# A nanobody against a strand-rich DUF3426 domain: reading the interface one substitution at a time

The surface targeted here is chemically mixed. Exposed strands place acidic side chains beside greasy isoleucines and leucines, with asparagines scattered between them. A binder has to answer the charge, cover the grease and satisfy the polar groups, all while fitting closely against the strands.

The target is a DUF3426 domain-containing protein from *Nitrosopumilus* sp. The binder is a nanobody, a single antibody domain that makes most of its contacts through three loops, CDR1, CDR2 and CDR3. Every structure and every binding outcome described here was computed, not measured in a laboratory.

Target sequence: MDKSALSYSTGDLELSQTNLIQDQGKYKHLIGIVHNIGNNTANQIIVSANFLDEDKRSLGNFSKQTELRALNPNEITPFDILIFDKKNNEVIKDYDVDIKYNVTNYKDKKLDIVANDSRLDMTGFFFISGKIKNIEKGAYSNNTNVISILYDKDNGLVGVWKAQTEPYNIPPLTTASFTIPITDKTQSFRISSYELLTESNNFSELK

Starting nanobody: QVQLQESGGGLVQAGGSLRLSCAASGNPFTLAYMGWYRQAPGKEREFVAAIRNDGSTRYADSVKGRFTISRDNAKNTVYLQMNSLKPEDTAVYYCASATQGYWGQGTQVTVSS

In silico complex, binder last:
């Protein structure tokens, strides 16, 4: 169920896209994009979804933090809310989304994706590989992930996938590699384009 | 890696028009969500306009009806058409990509009374 016409806005943040997808294991996910169109940096961004049956009765409310913990002006972050109960898959007819967040100072992330490439391999898996540089002079980038937002040919949301960098803790002024394996065939053959985001725990103190 | 290059700024009289351009180089996926921000002397950077991969647009209230954001994906370029310019539109205008906080160097727009 694609609700691309659904618009939700609160303060600095706007819900730009959502899609209710089903993975190859038959579990449903609500995936979406939060866009910061305000002047403030947001953090502690929590997306809550209330799932509804055909009579608009609640089937449950699920909350998830967005993949980026801090979201500067103009930035986007995906979210992916897994719905465990397969029996509810047939009963879910609609959903409402709410976003809560706090205002914080601008977060200069100091990570630069310097190269990327992608391929669909013989097994039907889609791979995104690349290089990421920690451009901070005085601190490690700890627990570093690269997050992909996957789109189809009509710019519809296909999936959200991420991978750790190697090394996972990137020393100052050095480069790490990443590979994001998209191994769900209900998604991998549909990918027409993607965006890459970076996330880490705040830069560690120098040792 | 994305590089953004703004152009089209300059001096213009109140009521006039300018068109800013933002040429992107690097991976074309960096044009999925693009925005314009501006910063006047002594003020904080503020949102002006955004355009998303589906072509939908958003505008700050102060520019609605006067400014239009658009994109040409074949040229990897985003535009800001600024009409009915006012002295309070005087600022450095920055193009921004939604990914990784990539920002251009800025282009000066000066609106004289």
């Amino acid at each position: 169920m694609d609700k691309s016409a659904l618009s939700y806005s609160t303060g600095d943040l706007e819900l730009s896209q959502t899609n209710l997808i089903q993975d190859q294991g038959k579990y449903k996910h609500l995936i979406g994009i939060v866009h910061n169109i305000g002047n403030n940096t947001a953090n502690q961004i929590i997306v809550s979804a209330n799932f509804l049956d055909e009579d608009k009765r609640s089937l449950g409310n699920f909350s998830k933090q967005t993949e980026l913990r801090a979201l500067n002006p103009n930035e986007i972050t995906p979210f992916d809310i897994l719905i465990f109960d397969k029996k509810n898959n047939e009963v879910i007819k609609d959903y409402d989304v709410d976003i809560k967040y706090n205002v914080t100072n601008y977060k200069d992330k100091k990570l630069d994706i310097v190269a990327n490439d992608s391929r669909l391999d013989m097994t039907g898996f889609f791979f995104i590989s690349g290089k990421i540089k920690n451009i901070e002079k005085g601190a490690y980038s700890n627990n570093t992930n690269v997050i992909s937002i996957l789109y189809d040919k009509d710019n519809g949301l296909v999936g959200v996938w991420k991978a750790q960098t190697e090394p996972y803790n990137i020393p100052p002024l050095t480069t790490a590699s990443f590979t994001i394996p998209i191994t769900d065939k209900t998604q991998s053959f549909r990918i027409s384009s993607y965006e890459l985001l970076t996330e880490s725990n705040n830069f560690s103190e120098l040792k | 890696q994305v590089q953004l290059q703004e152009s089209g700024g300059g001096l213009v009289q109140a009521g006039g028009s300018l068109r800013l351009s933002c040429a992107a180089s690097g991976n074309p996926f960096t044009l999925a969500y693009m925005g314009w921000y501006r910063q006047a002397p002594g003020k904080e950077r503020e949102f002006v306009a955004a355009i998303r991969n589906d072509g939908s647009t958003r505008y700050a209230d102060s520019v609605k009806g006067r400014f239009t954001i658009s994109r040409d994906n074949a040229k990897n370029t985003v535009y800001l058409q600024m009409n009915s310019l006012k002295p309070e539109d005087t600022a450095v205008y920055y193009c921004a990509s939604a990914t990784q906080g990539y920002w251009g160097q800025g282009t000066q727009v000066t609106v004289s009374s």

Residues are numbered sequentially along each chain, not by an antibody scheme. In the starting model, the binder's Arg52 and Arg58 formed salt bridges with the target's Glu14. Its Tyr33 lay against target residues Ser16, Ile33, His35 and Ile76, while CDR3 ran along Asn74, Ile76, Glu195 and Leu197.

## CDR3 along the strands

Trial 1 combined Ala98 to Gly with Thr99 to Ser, both in the binder's CDR3. Ala98 had packed against the target's Asn74 and Ile76, and Thr99 against Glu195 and Leu197. Here's my read on the pair: probably a gain in predicted affinity. Gly98 now shared a backbone-to-backbone hydrogen bond with Ile76, and Ser99 hydrogen-bonded Glu195. Smaller side chains may have allowed a closer approach, though the trial can't say which substitution mattered more. Both were carried forward.

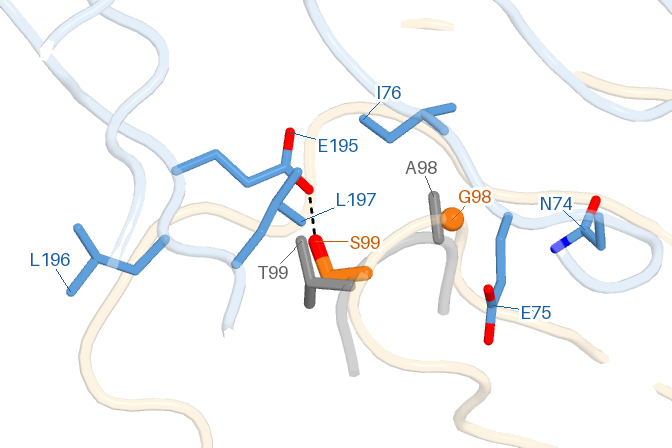
Ala98 to Gly and Thr99 to Ser near target residues Asn74, Ile76 and Glu195, with the old side chains gray, the new ones orange and the target's residues blue. Only one of the repeated predictions is pictured each time, with dashes for its possible hydrogen bonds; some don't hold up in repeat predictions, and the text doesn't count them.

## The start of CDR1

Trial 2 changed Pro28 to Thr. Pro28 sat early in CDR1, where its backbone hydrogen-bonded the target's Asn116. The predicted affinity conferred by Pro28 to Thr exceeded that of the best design so far. Thr28 now reached Asn116 with a side-chain hydrogen bond, and the binder's Tyr102 regained one to Asp112. A likely reason is that threonine brings a hydroxyl group, which proline lacks, to a polar neighbor. Thr28 joined the best design so far.

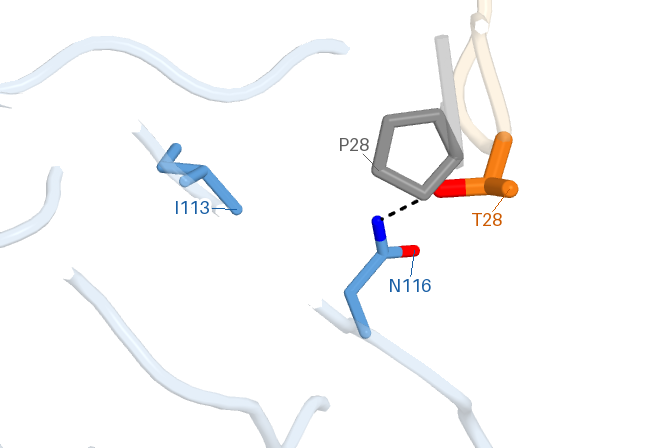
Pro28 to Thr, shown with target residues Ile113 and Asn116.

## The tip of CDR2 and its CDR3 neighbor

Trial 3 paired Asn53 to Tyr in CDR2 with Ser99 to Tyr in CDR3. Asn53 had packed on the target's Asn155, while Ser99 made only light contact with Glu195, Leu196 and Leu197. When the two were introduced into the best design so far, predicted binding declined sharply. Tyr53 moved onto Gln17, and Tyr99 packed on Ile76, Glu195 and Leu197, but the binder's Phe29 lost its contacts with Tyr194, Glu195 and Leu196. The bulk of the new rings may have pushed CDR1 away, though the substitutions can't be separated. The best design so far kept Asn53 and Ser99.

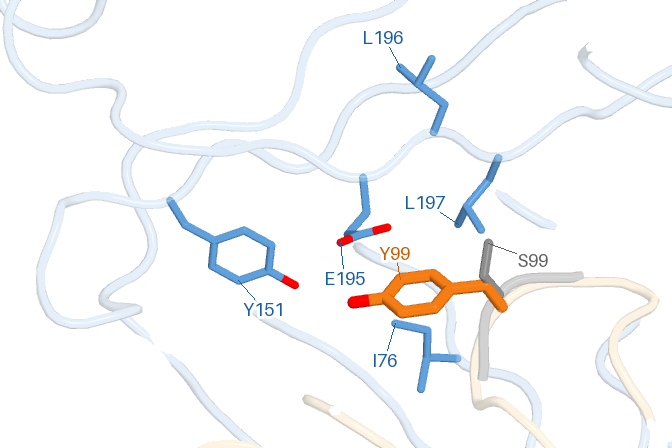
Ser99 to Tyr beside target residues Ile76, Glu195, Leu196 and Leu197.

Trial 4 changed Asp54 to Met, also in CDR2. Asp54 had only grazed the target's Asn155. The predicted effect of Asp54 to Met on binding was neutral. Met54 packed on Gln17 and Asn155, and Arg52 gained a salt bridge with Glu14 while giving up contacts with Ser16 and Gln17. The gains and losses may simply have offset each other. Asp54 stayed.

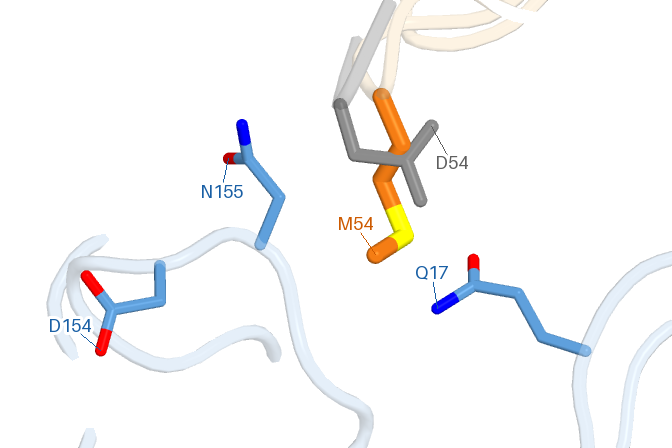
Asp54 to Met, with target residues Gln17, Asp154 and Asn155.

## Gly98 and the residues around it

Trial 5 changed Gly98 to Lys. Gly98 held the backbone-to-backbone hydrogen bond with the target's Ile76. Against the best design so far, the Lys98 variant lost heavily on predicted affinity. The modelling settled on no reliable arrangement, so there are no new contacts to interpret. The long side chain probably had too little room at this close contact. Gly98 remained.

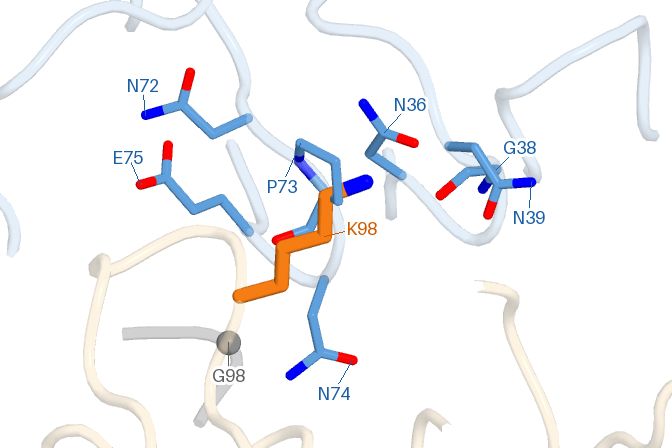
Gly98 to Lys laid onto the earlier design's pose, near target residues Asn74 and Glu75.

Trial 6 combined Thr28 to Ala in CDR1 with Gly101 to Phe in CDR3. Thr28 hydrogen-bonded the target's Asn116, and Gly101 lay lightly against Glu75. Here's my read on this pair: probably a large loss in predicted affinity. Again, no trustworthy pose emerged. Alanine can't supply threonine's side-chain hydrogen bond, and phenylalanine adds much bulk, but either could be responsible. Neither was kept.

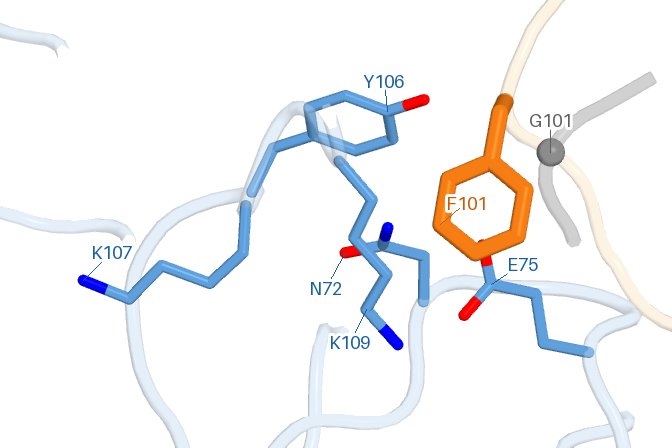
Gly101 to Phe laid onto the earlier design's pose, near target residues Glu75, Tyr106 and Lys107.

Trial 7 combined Gly35 to Ser in CDR1 with Gly98 to Arg in CDR3. Gly35 sat at the edge of the target's Asn74, while Gly98 held its backbone bond to Ile76. The predicted affinity conferred by the pair trailed far behind that of the best design so far. The model gave no dependable placement for either new residue. Added size where glycine had been is a plausible cause, but the trial doesn't show at which position. Both glycines stayed.

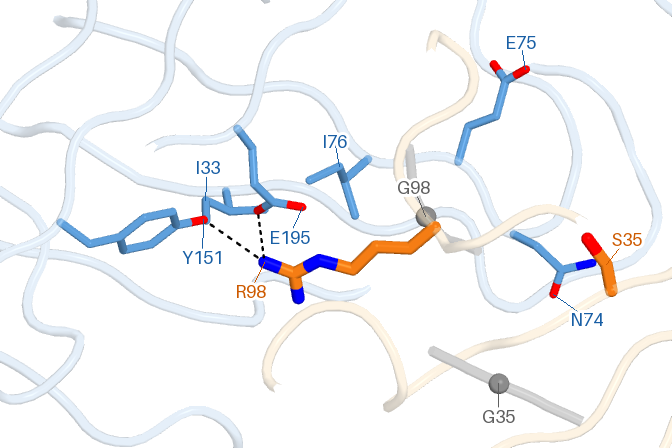
Gly35 to Ser and Gly98 to Arg, with target residues Asn74, Glu75 and Ile76.

Trial 8 combined Thr30 to Ser in CDR1 with Gly98 to Ala in CDR3. Thr30 shared a backbone-to-backbone hydrogen bond with the target's Tyr194, as Gly98 did with Ile76. With both introduced into the best design so far, predicted binding fell steeply. Neither backbone bond survived: Ser30 only skimmed Glu195, and Ala98 packed on Asn74, Glu75 and Ile76. Thr28 also lost Asn116, and Phe29 lost Tyr194 and Glu195. Even alanine's small methyl group may have been enough to hinder the close approach at 98, though Ser30 could have contributed. The earlier residues were retained.

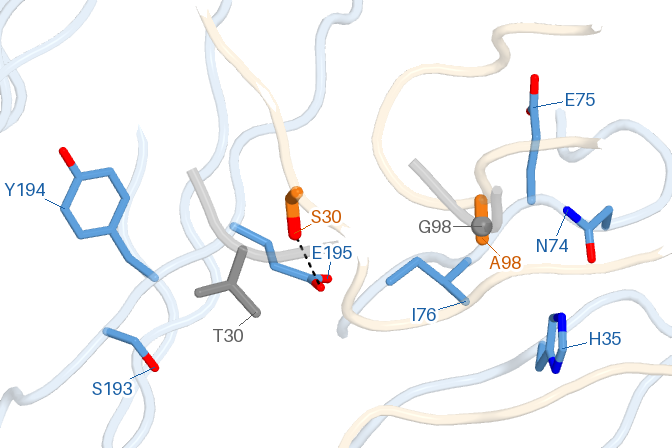
Thr30 to Ser and Gly98 to Ala around target residues Ile76, Tyr194 and Glu195.

Trial 9 combined Tyr33 to Asp in CDR1 with Gly98 to Arg in CDR3. Tyr33 hydrogen-bonded the target's Ser16 and Gln17 and packed on Ser16, Ile33, His35 and Ile76; Gly98 held Ile76 through its backbone. The predicted effect of the pair on binding was strongly negative. No reliable pose came back. Aspartate is small and charged, so it is a poor substitute for an aromatic ring against isoleucines, but Arg98 was present too. Tyr33 and Gly98 stayed in place.

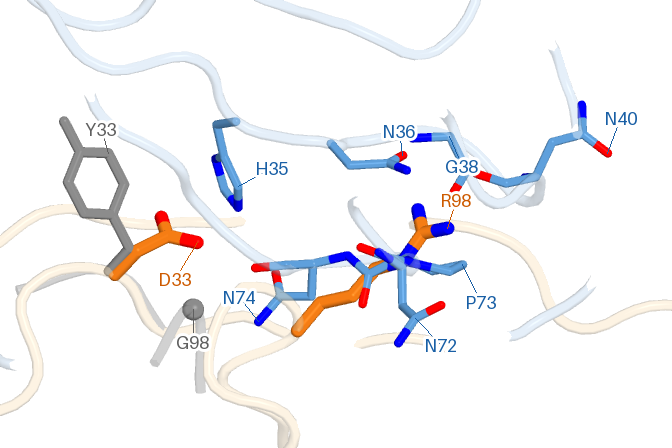
Tyr33 to Asp and Gly98 to Arg laid onto the earlier design's pose, near target residues His35, Gly38 and Asn74.

Trial 10 changed Gly98 to Met, alone. The glycine's backbone bond to the target's Ile76 was again the contact at stake. Against the best design so far, the Met98 variant lost by a wide margin on predicted affinity. It too lacked a dependable pose. Because methionine is uncharged, charge alone can't explain the trouble with larger residues here; size fits better. Gly98 carried on.

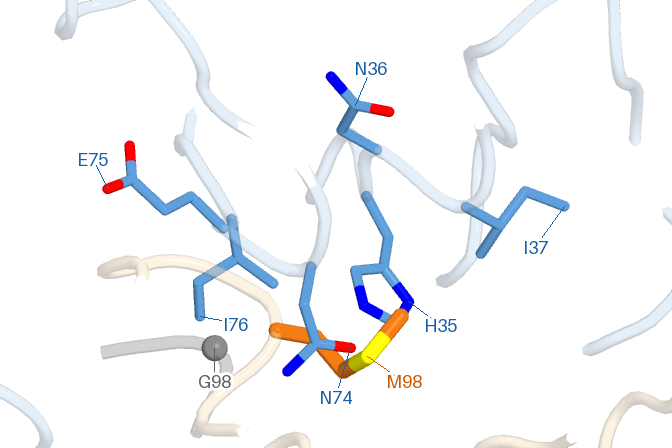
Gly98 to Met laid onto the earlier design's pose, near target residues Asn74, Glu75 and Ile76.

## The middle of CDR1

Trial 11 combined Ala32 to His with Met34 to Gly. Ala32 packed on the target's Tyr151 and hydrogen-bonded Glu195 through its backbone, while Met34 had no steady contact with the target. Here's my read on the pair: probably a gain in predicted affinity. His32 packed on Glu195, and Gly34 came close to Asn74. Elsewhere, Arg52 gained contacts with Glu14 and His35, and Asn53 a hydrogen bond to Gln17, although Phe29 lost its contacts. Histidine's polar ring suits an acidic neighbor, but the benefit can't be assigned to one substitution. Both entered the best design so far.

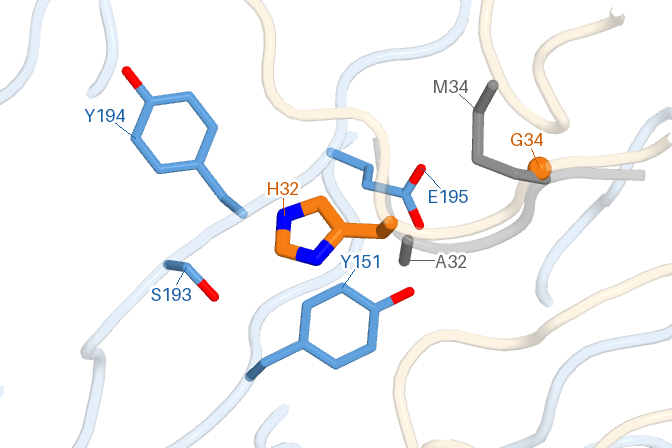
Ala32 to His and Met34 to Gly near target residues Tyr151, Tyr194 and Glu195.

Trial 12 changed Gly35 to Arg. Gly35 made only slight contact with the target's Asn74. The predicted affinity conferred by Gly35 to Arg fell far short of that of the best design so far. Arg35 did hydrogen-bond the backbone of Asn74, but the whole binder shifted. Tyr33 lost Ser16, and Tyr37 lost its hydrogen bond to the backbone of Gly38. The large side chain probably displaced the binder, a cost its new bond did not repay. Gly35 was kept.

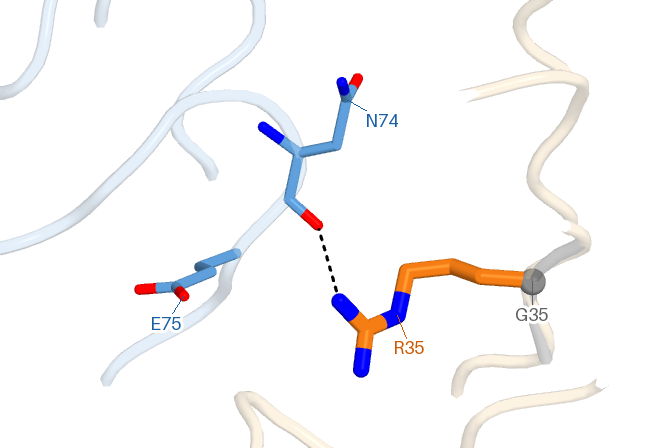
Gly35 to Arg with the old binder laid onto the new pose, beside target residues Asn74 and Glu75.

## The CDR2 arginine facing Glu14

Trial 13 combined Ala50 to Leu with Arg58 to Val. Ala50 lightly touched the target's His35 and Asn74. Arg58 packed on Glu14 and Ile37 and formed a salt bridge with Glu14. When both were introduced into the best design so far, predicted binding dropped markedly. Leu50 packed on His35, but Val58 only brushed Glu14. Valine has no charge to offer the acid, a likely part of the loss, though Leu50 may also have contributed. Arg58 and Ala50 stayed.

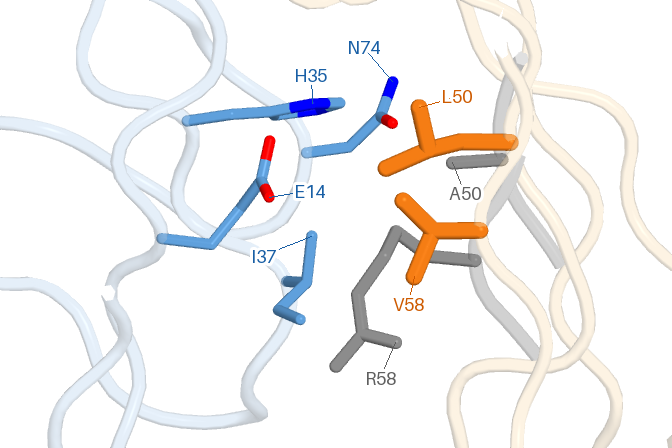
Ala50 to Leu and Arg58 to Val, with target residues Glu14, His35 and Ile37.

Trial 14 changed Arg58 to Thr, alone. The starting contacts were the same salt bridge and packing against the target's Glu14 and Ile37. The predicted effect of Arg58 to Thr on binding was strongly negative. Thr58 kept a hydrogen bond to Glu14 but lost the salt bridge and the packing on Ile37. This suggests that polarity alone is not enough here, and that arginine's charge and length both help. Arg58 remained.

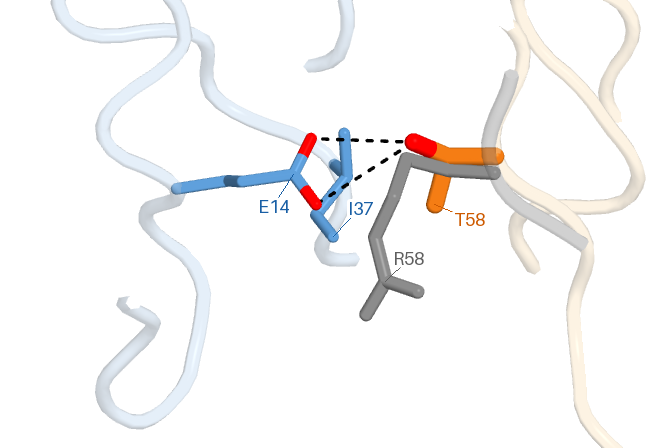
Arg58 to Thr facing target residues Glu14 and Ile37.

## CDR1 again, with partners in CDR2 and CDR3

Trial 15 changed Gly35 to Asn. As before, Gly35 only skirted the target's Asn74. Against the best design so far, the Asn35 variant lost badly on predicted affinity. Asn35 hydrogen-bonded the backbone of Asn74, yet the binder shifted, Tyr33 no longer packed on Ser16, and Tyr37 lost Pro73 and the backbone of Gly38. Even this medium-sized side chain was probably too large for the spot. The glycine stayed.

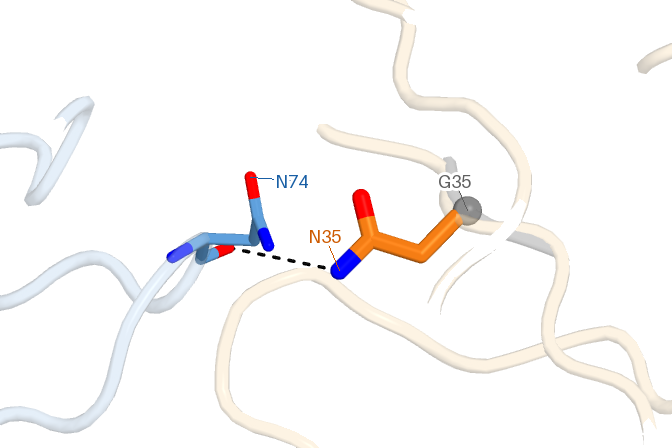
Gly35 to Asn with the old binder laid onto the new pose, beside target residue Asn74.

Trial 16 combined His32 to Pro in CDR1 with Gly98 to Ala in CDR3. His32 packed on the target's Glu195, and Gly98 held its backbone bond to Ile76. Here's my read on the pair: probably a large loss in predicted affinity. Pro32 still packed on Glu195 and Ala98 on Ile76, but the backbone bond at 98 was gone, as were Tyr33's packing on Ser16 and Asn53's bond to Gln17. The added methyl at 98 is a plausible contributor, with proline's share unresolved. Both earlier residues were retained.

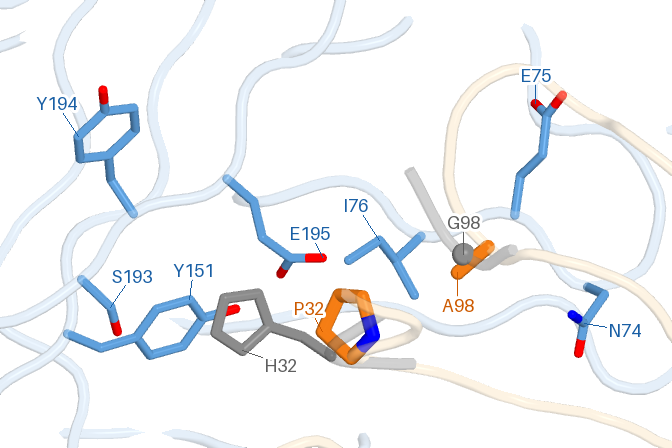
His32 to Pro and Gly98 to Ala near target residues Ile76, Tyr151 and Glu195.

Trial 17 combined Thr28 to Lys in CDR1 with Asn53 to Val in CDR2. Thr28 hydrogen-bonded the target's Asn116 through its backbone. Asn53 hydrogen-bonded Gln17 and Asn155 and packed on Tyr151. The predicted affinity conferred by the pair trailed far behind that of the best design so far. Lys28 moved onto Phe126 and Tyr194, Val53 kept only packing on Asn155, and the binder shifted, costing Tyr37 its contacts with Pro73, Gly38 and Asn74. Valine can't replace asparagine's side-chain hydrogen bonds, but Lys28 may equally have driven the shift. Neither was adopted.

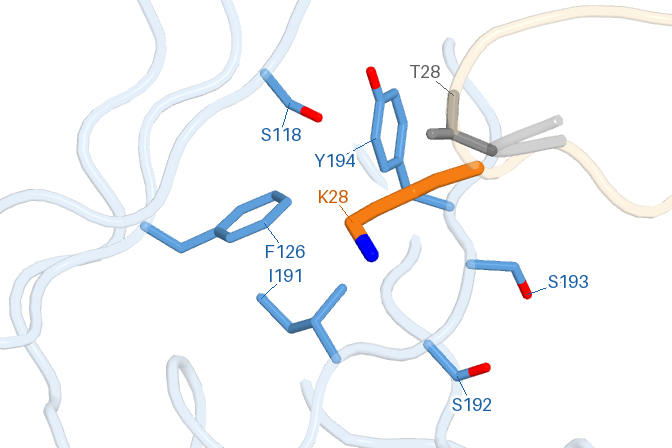
Thr28 to Lys with the old binder laid onto the new pose, near target residues Ser118, Phe126 and Tyr194.

## The final design

The overall best was the design from trial 11. It carries Thr28, His32, Gly34, Gly98 and Ser99, and its predicted binding was far better than that of the starting nanobody.

Final nanobody: QVQLQESGGGLVQAGGSLRLSCAASGNTFTLHYGGWYRQAPGKEREFVAAIRNDGSTRYADSVKGRFTISRDNAKNTVYLQMNSLKPEDTAVYYCASGSQGYWGQGTQVTVSS

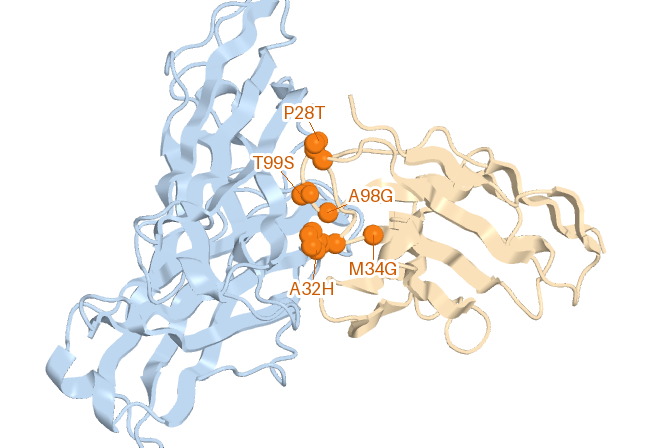
The whole final complex, with the target pale blue, the binder pale orange and the side chains that differ from the start shown as orange spheres.

## What this target wants from a binder

The predictions favor a binder that fits closely at the center and answers charge at the edges. At position 98, they favor glycine, whose backbone pairs with the target's Ile76. Lysine and methionine each fared far worse alone, and arginine and alanine did so in combinations. Position 35 also favors glycine: arginine and asparagine each gained a hydrogen bond to Asn74, yet the binder shifted and the prediction worsened.

Opposite the target's Glu14, the predictions favor a long, positively charged side chain at 58. Threonine's hydrogen bond was no substitute. Arg52 meets the same acid in the final model, though it was never varied.

Near Glu195, small, polar Ser99 and polar His32 both appear in the best design, but each arrived with a partner, so their separate value is uncertain. At 28, threonine was favored over proline near Asn116; alanine and lysine did poorly, but only in company. The same caution applies to Tyr33, which covers the isoleucines, and to Asn53, which serves the polar patch around Gln17 and Asn155: their replacements were tested only in pairs. Position 54 looks tolerant, at least of methionine.

What to avoid, on these predictions, is bulk at the two glycines and loss of the positive charge facing Glu14. A new contact is no guarantee of a better design if gaining it moves the rest of the binder.